The target is an Fe2OG dioxygenase domain-containing protein from Streptomyces.

Target sequence: MKKVTYSTTIDGRHIHVLDDVLDERQIADIGDRFTRASFIRDESDGPGKEHVRTFNTDLELADFEGTPVAERAKSAVDSFFPERKLSLYRAHCNLTVYGDMGFPHQDCASDRDDVTALLFANAEWRTEWGGELTFFNAADDAVYVVTPRPGRLLVFEGAVPHRVGIPLRACYEPRLTLACKFKTPGTWR

Starting minibinder sequence: MTQIEIMQEHKSMFKNGLIEADDVVEVDGDRYKIISMGKHPLLEILNLDTGIEYAYILDKADVDR

A model of the two together, with the target as the first chain:
């Protein structure tokens, strides 16, 4: 069922890379959803970083939950973190193109157990296009890098610092990542 | 108009050859500047009245004529 290609830890926190967890139709269906979406340049990497924004579209959770992609993301998160009892609280697609930038950031505070499931949603990606997602340790060193691949599902603890991947000059495609954010239900924030 | 309807209007203008980069068009009372079209299969548009920048993904039906 789960096709873990890579796993690693950074400062005791886990990152899992899964391939072959969605079929071609499922990847195409999520891409088709984005052709009906309006992306807005409003995504920020956190406080003090609002001067640089990337394109983003939020999905309505009532519409997204129960889809095969949402169920797959939830299943993977529960499989790796079964005692956390996490619930989806945000699903959104980031869109980056050559010339964009982002900042290193965490998806949650370091004392939280939030988990992010991130789907590389492009139907085709070539290595020379770049767009690698970079993970950092507590010393701000880049220590782990994940190349986009169609239908690749990345499951990582939200407290691991990371920076969005940006397509290189040779890439004429927008880079699409669907991020599903999970936290313990009933917590503020 | 909803934002989805506005998007559909801009895609229709693109498909029908009615807009070019740097054009300003009015939709539902707001002025929109066309920033780029067809590059990175995107239509990028700036609402001049709100300052909000949009990107719309162009599918095959949007770019084929």

All structures and changes in binding described here are predictions, not measurements.

## H40Q and L42Q

The starting design serves as the first parent sequence, and this mutant puts glutamine at two of its positions. Binder H40 sits in a loop against target V97, while binder L42, in strand 3, rests on target L95 and P174.

The thing to know about this pair is that it weakens the predicted interaction, so neither change is kept. Q40 only grazes target V97 and Y172, and Q42 only grazes target V97 and P174. Polar amides probably suit this nonpolar patch poorly, though the effects of the two changes can't be separated.

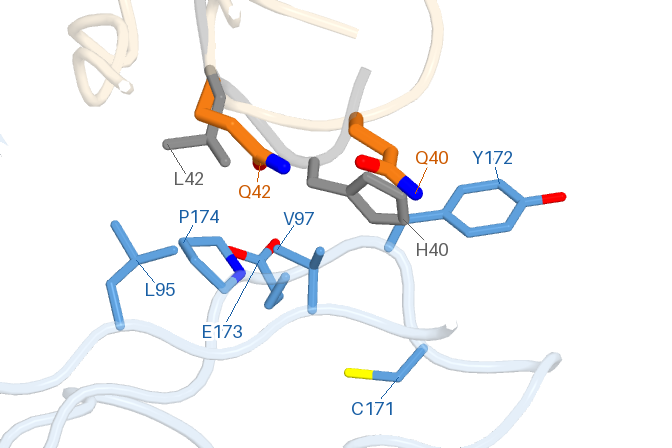
H40Q and L42Q near target L95, V97, Y172 and P174, with old side chains in gray, new ones in orange and target residues in blue. In every panel, a dashed line is a polar contact in that particular model; the text counts only contacts that most of the models share.

## Q3L

Binder Q3, in helix 1, just brushes target S38. Once Q3L is introduced, the design becomes a weaker predicted binder, and the parent sequence keeps its glutamine.

Leucine makes no more of the contact with S38. Elsewhere, binder Y56 picks up target A37, while binder M7 loses target R36. A side chain that can't hydrogen bond may be a poor neighbor for serine, or the cost may come from the shift at M7.

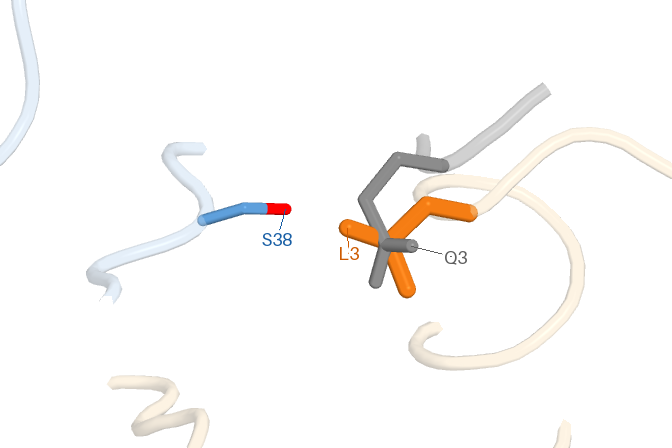
Q3L beside target S38.

## H40N

H40N replaces the binder's loop histidine, which leans on target V97, with a smaller polar residue. Predicted affinity comes out about level, and the change is not carried forward.

N40 still lies against V97, and binder M7 gains a contact with target S38. The histidine ring therefore looks dispensable. That casts suspicion on L42Q in the first mutant, although asparagine is shorter than glutamine and the two need not behave alike.

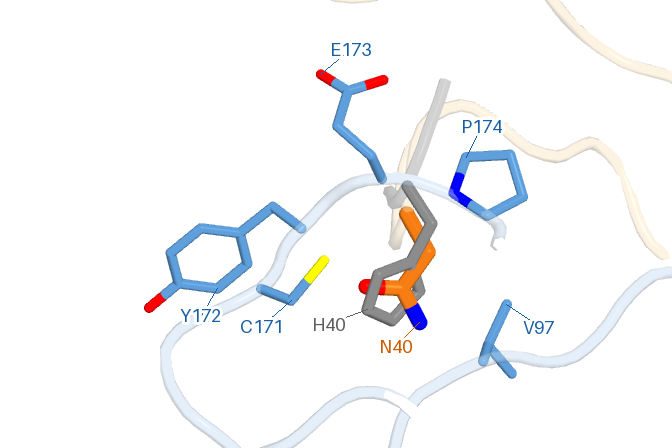
H40N with target V97 and the stretch from C171 to P174.

## D59P

Binder D59 lies in the loop after strand 4, where it touches target T35. The thing to know about D59P is that it strengthens the predicted interaction, so it joins the parent sequence.

The proline itself has no lasting contact with the target. Binder M7 gains target S38, but binder P41 loses target P174 and binder I57 loses target F34, so the contacts don't explain the gain. Proline restricts the backbone and may hold this loop in a useful shape.

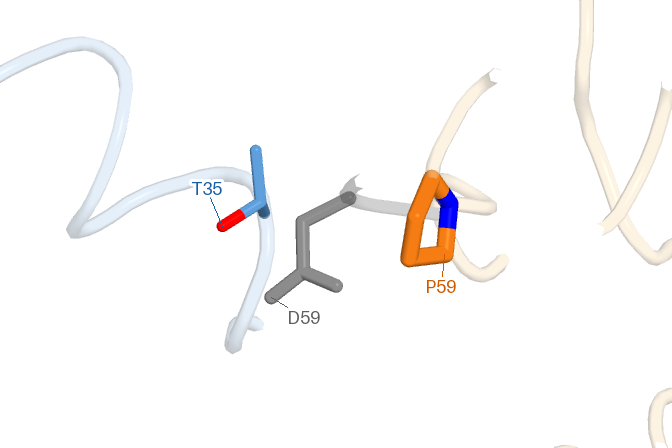
D59P next to target T35.

## Y56L

In strand 4, binder Y56 lies against target S38. With Y56L in place, the design is expected to bind more weakly than the parent sequence, so tyrosine stays.

Leucine still reaches S38, and binder P41 gains contact with target E173 and P174. However, binder M7 comes away from target R36, and binder I52 from target I40. The broad aromatic ring may help seat this side of the binder in a way that leucine can't.

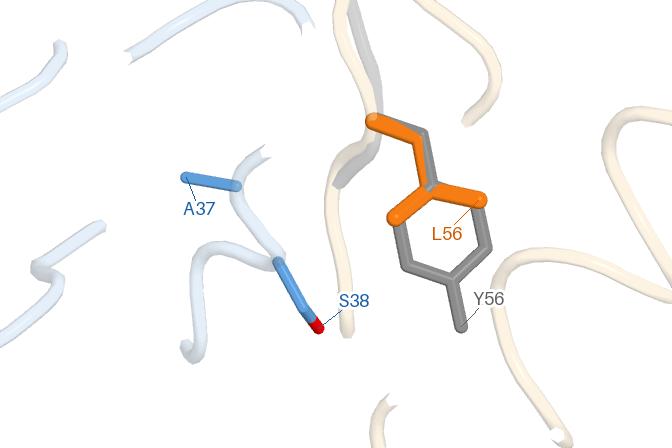
Y56L alongside target A37 and S38.

## I4E and I45V

This mutant changes two binder isoleucines. I4, in helix 1, has only glancing contact with target R36 and S38, and I45, in strand 3, has no consistent partner on the target. Together, I4E and I45V bring a gain in predicted affinity, and both enter the parent sequence.

Neither new residue keeps hold of the target, but binder Q3 now settles against target S38 and binder M7 against target A37. Helix 1 may sit better, or the glutamate's negative charge may suit the surroundings of target R36. Neither change is tested alone, so neither can take the credit.

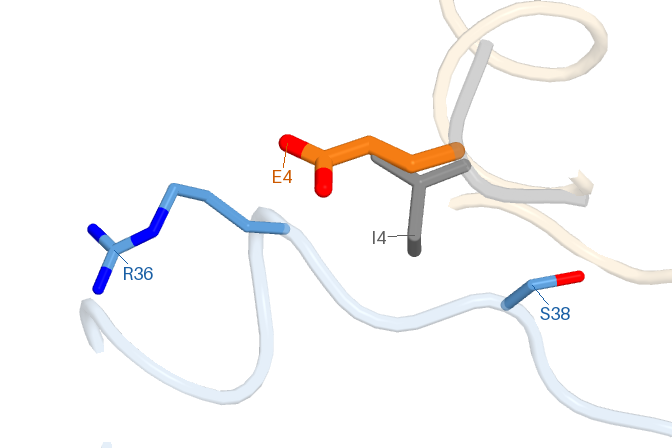
I4E near target R36 and S38.

## I52Y

Binder I52, in strand 4, makes a nonpolar contact with target I40. The thing to know about I52Y is that it leaves the predicted interaction much as it was, and the parent sequence stays put.

Tyrosine meets the same I40, which suggests that either a branched or an aromatic side chain can cover it from here. A salt bridge that the parent sequence makes between binder E44 and target R41 disappears, with no clear net cost.

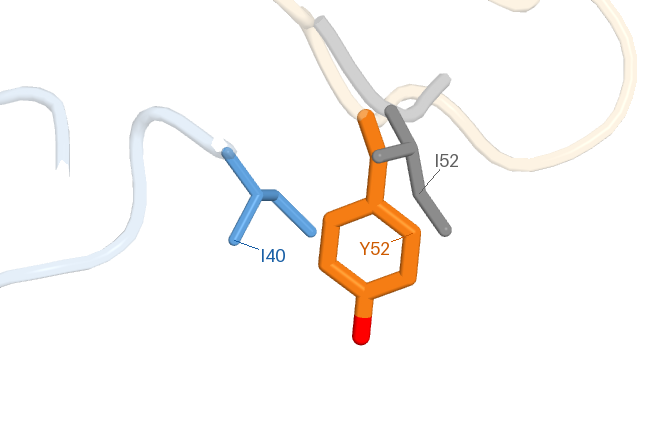
I52Y beside target I40.

## Y54Q

Further along strand 4, binder Y54 also rests on target I40. Once Y54Q is introduced, predicted binding becomes weaker, and the change is dropped.

Glutamine forms a hydrogen bond to target S38 but gives up I40. Binder I52 loses I40 too, and binder Q3 loses its hydrogen bond and close fit with S38. The likely lesson is that a new polar contact doesn't make up for uncovering a hydrophobic side chain.

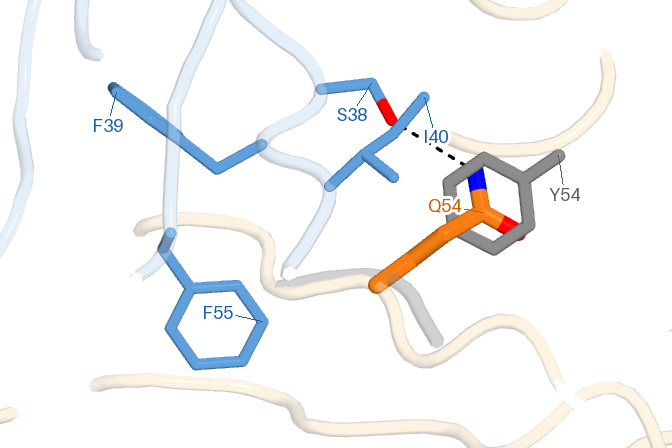
Y54Q with target S38, F39, I40 and F55.

## Y54W

Y54W swaps the same binder tyrosine, the one over target I40, for a larger ring system. The result is rough parity in predicted affinity, so Y54 remains.

Tryptophan spreads across target S38, F39 and I40, while the salt bridge from binder E44 to target R41 is lost. Taken with Y54Q, this suggests that position 54 needs to cover I40, and that extra aromatic surface adds little overall.

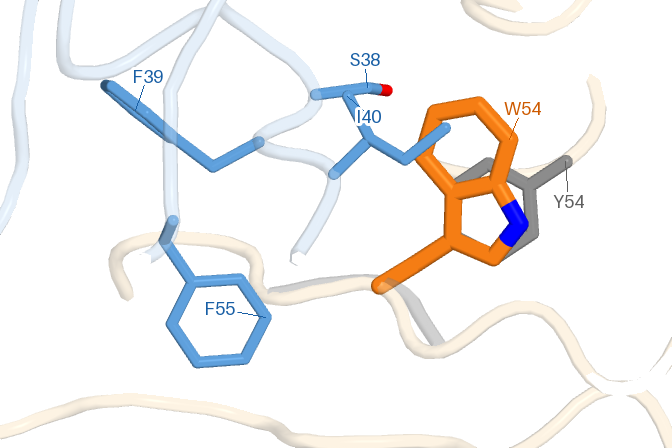
Y54W with target S38, F39, I40 and F55.

## E44I and E53D

Binder E44, in strand 3, and E53, in strand 4, each form a salt bridge with target R41 and touch target F55. E53 also lies along R41 and shares a backbone hydrogen bond with it. Making E44I and E53D together weakens the modelled interaction, and neither is kept.

I44 retains F55 but can't form a salt bridge, while D53 keeps all the kinds of contact that E53 had. Binder K39 and H40 gain target Y172, binder P41 gains target P174, and binder Q3 slips off target S38. Removing one acid and shortening the other may shift how the binder sits around R41, but this mutant can't show which change matters.

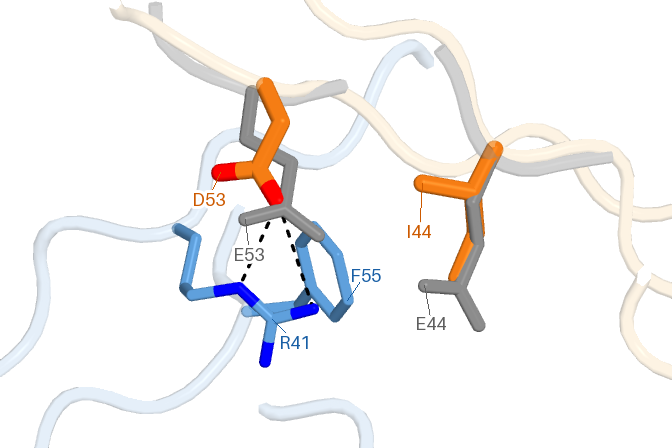
E44I and E53D around target R41 and F55.

## H40N revisited

Binder H40 still touches target V97, and H40N is now made in a parent sequence carrying I4E, I45V and D59P. Once it is introduced, the design is predicted to bind neither more tightly nor more weakly, so histidine stays.

Asparagine again preserves the V97 contact, which seems to be within reach of the smaller side chain.

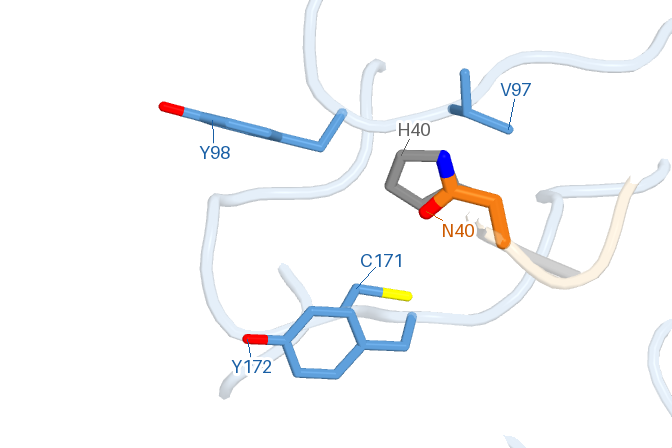
H40N near target V97, Y98, C171 and Y172.

## P41Y

Binder P41, at the start of strand 3, only skims target Y172, E173 and P174 in the parent sequence. P41Y gives a predicted affinity gain and is carried forward.

Tyrosine lies against target Y172 and E173. Binder H40 now reaches Y172 as well, and binder I57 regains target F34, although it loses target P174 and binder M7 loses target S38. The large ring probably fills space beside the target loop that compact proline leaves open.

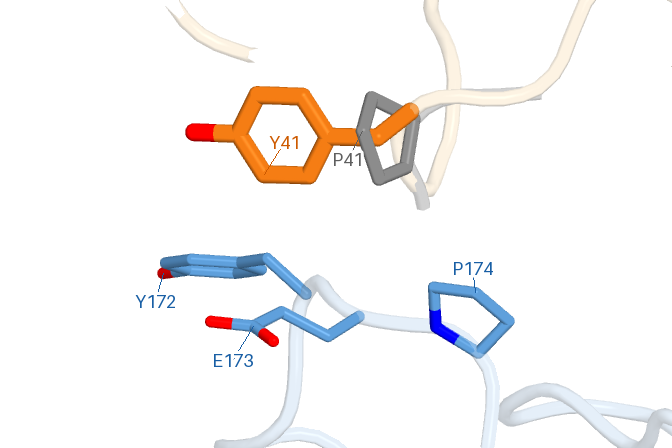
P41Y beside target Y172, E173 and P174.

## L46I

Binder L46 is in strand 3 and makes no sustained contact with the target. The thing to know about L46I is that it leaves the predicted interaction essentially alone, so it isn't adopted.

Isoleucine doesn't engage the target either, and a neutral result is reasonable for such a similar side chain. The salt bridge between binder E44 and target R41 again drops out with no evident penalty.

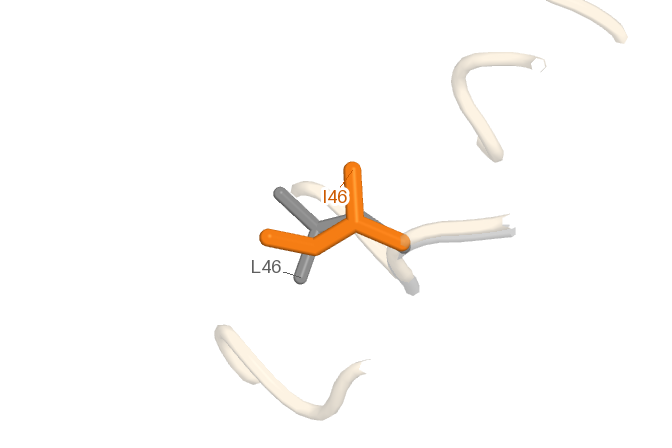
L46I, with no target residue close enough to be drawn.

## M7Q and H40N

Binder M7, in helix 1, rests against target R36 and A37, and binder H40 now touches both V97 and Y172 on the target. Once M7Q and H40N are introduced, computed binding is about the same as before, and the parent sequence is unchanged.

Q7 forms hydrogen bonds to the backbone of target R36 and to target S38, while N40 keeps V97 and lets go of Y172. Polar contacts may stand in for the methionine's packing, though the two changes could also be offsetting each other.

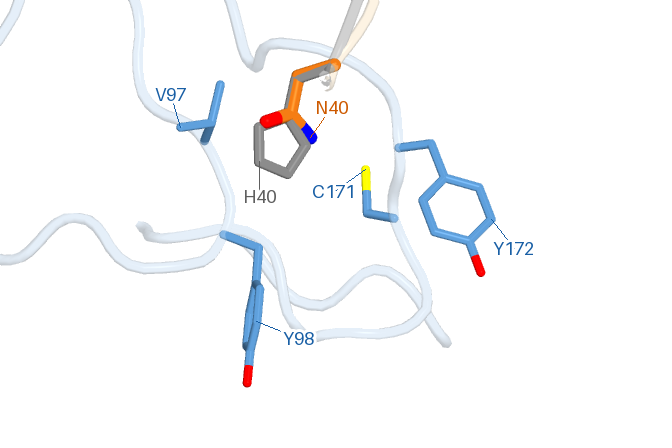
H40N among target V97, Y98, C171 and Y172.

## E44I

Here E44I is made alone, replacing the binder glutamate that pairs with target R41 and touches target F55. Predicted affinity is on a par with the parent sequence, which keeps E44.

Isoleucine holds on to F55 without the salt bridge, more evidence that this charge pair is optional. It also points to E53D, alone or in combination, as the likely problem in the earlier double mutant, with the caveat that the parent sequence has since gained P41Y.

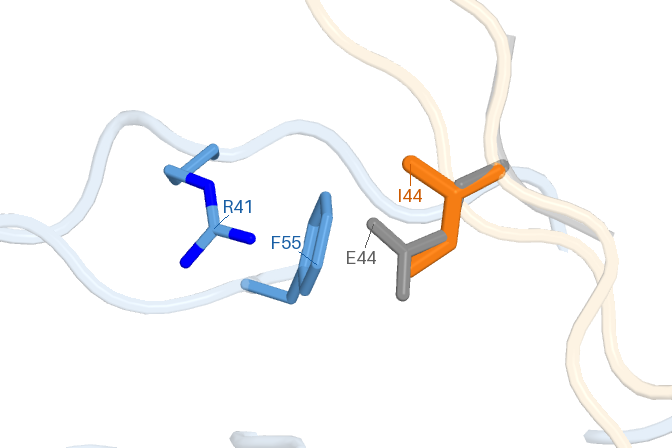
E44I next to target R41 and F55.

## M7W and A55Y

This mutant enlarges binder M7, which touches target R36 and A37, and binder A55 in strand 4. A55 shares a backbone hydrogen bond with target F39 and sets its methyl group against target F55. The thing to know about M7W with A55Y is that it greatly weakens the predicted interaction, so both changes are discarded.

W7 contacts target T35 and R36 and hydrogen bonds to the R36 backbone. Y55 keeps the alanine's contacts and adds target L95. Meanwhile, binder I57 loses L95, and binder E44 loses both R41 and F55 on the target. Tyrosine plausibly crowds its neighbors out of a tight space, but the tryptophan may share the blame.

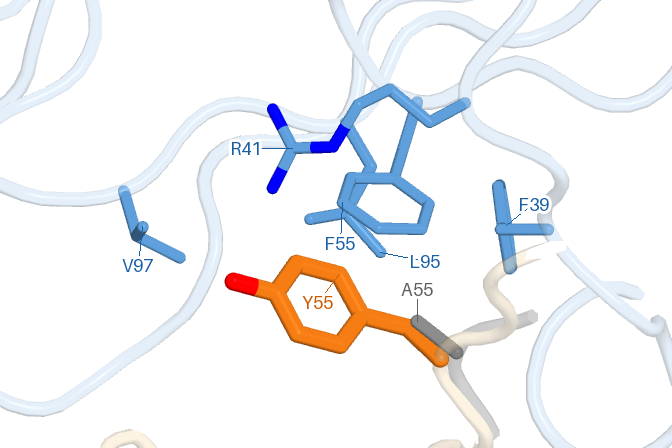
A55Y among target F39, R41, F55, L95 and V97.

## The final design

The best design overall carries I4E, P41Y, I45V and D59P. It is predicted to bind far better than the starting design, and its interface is modelled with confidence.

Final sequence: MTQEEIMQEHKSMFKNGLIEADDVVEVDGDRYKIISMGKHYLLEVLNLDTGIEYAYILPKADVDR

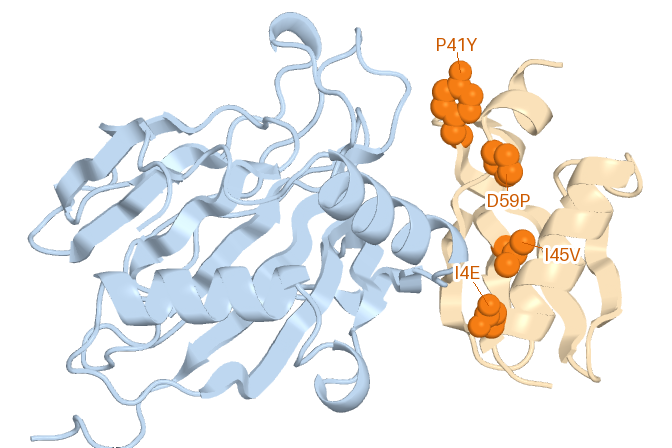
The whole final complex, with the target in pale blue, the binder in pale orange and the side chains that differ from the start as orange spheres.

## What this target wants

The predictions favor a binder whose strand 4 pairs with the target's backbone, with E53 bonded to target R41 and A55 to target F39. They favor glutamate at binder position 53 and a small residue at 55, though both preferences are inferred from double mutants. Aromatic rings suit binder position 54, over target I40, and position 56, beside target S38.

Nonpolar side chains fill out the modelled interface: binder I52 on target I40, binder L42 on target L95 and P174, and binder I57 among target F34, T35, F39, L95 and L176. At the edges, the predictions favor tyrosine at binder position 41, against target Y172 and E173, glutamine at 3, bonded to target S38, and proline in the loop at 59. Binder K11 bonds to the backbone of target T35 and binder K60 pairs with target E173, but neither is varied.

There is some freedom at binder positions 40, 44, 46 and 52. The changes to avoid, by these predictions, are trading the rings at 54 and 56 for glutamine and leucine respectively, putting leucine at 3, making 40 and 42 both glutamine, shortening E53 while removing the charge at 44, and above all adding bulk at 7 and 55 together.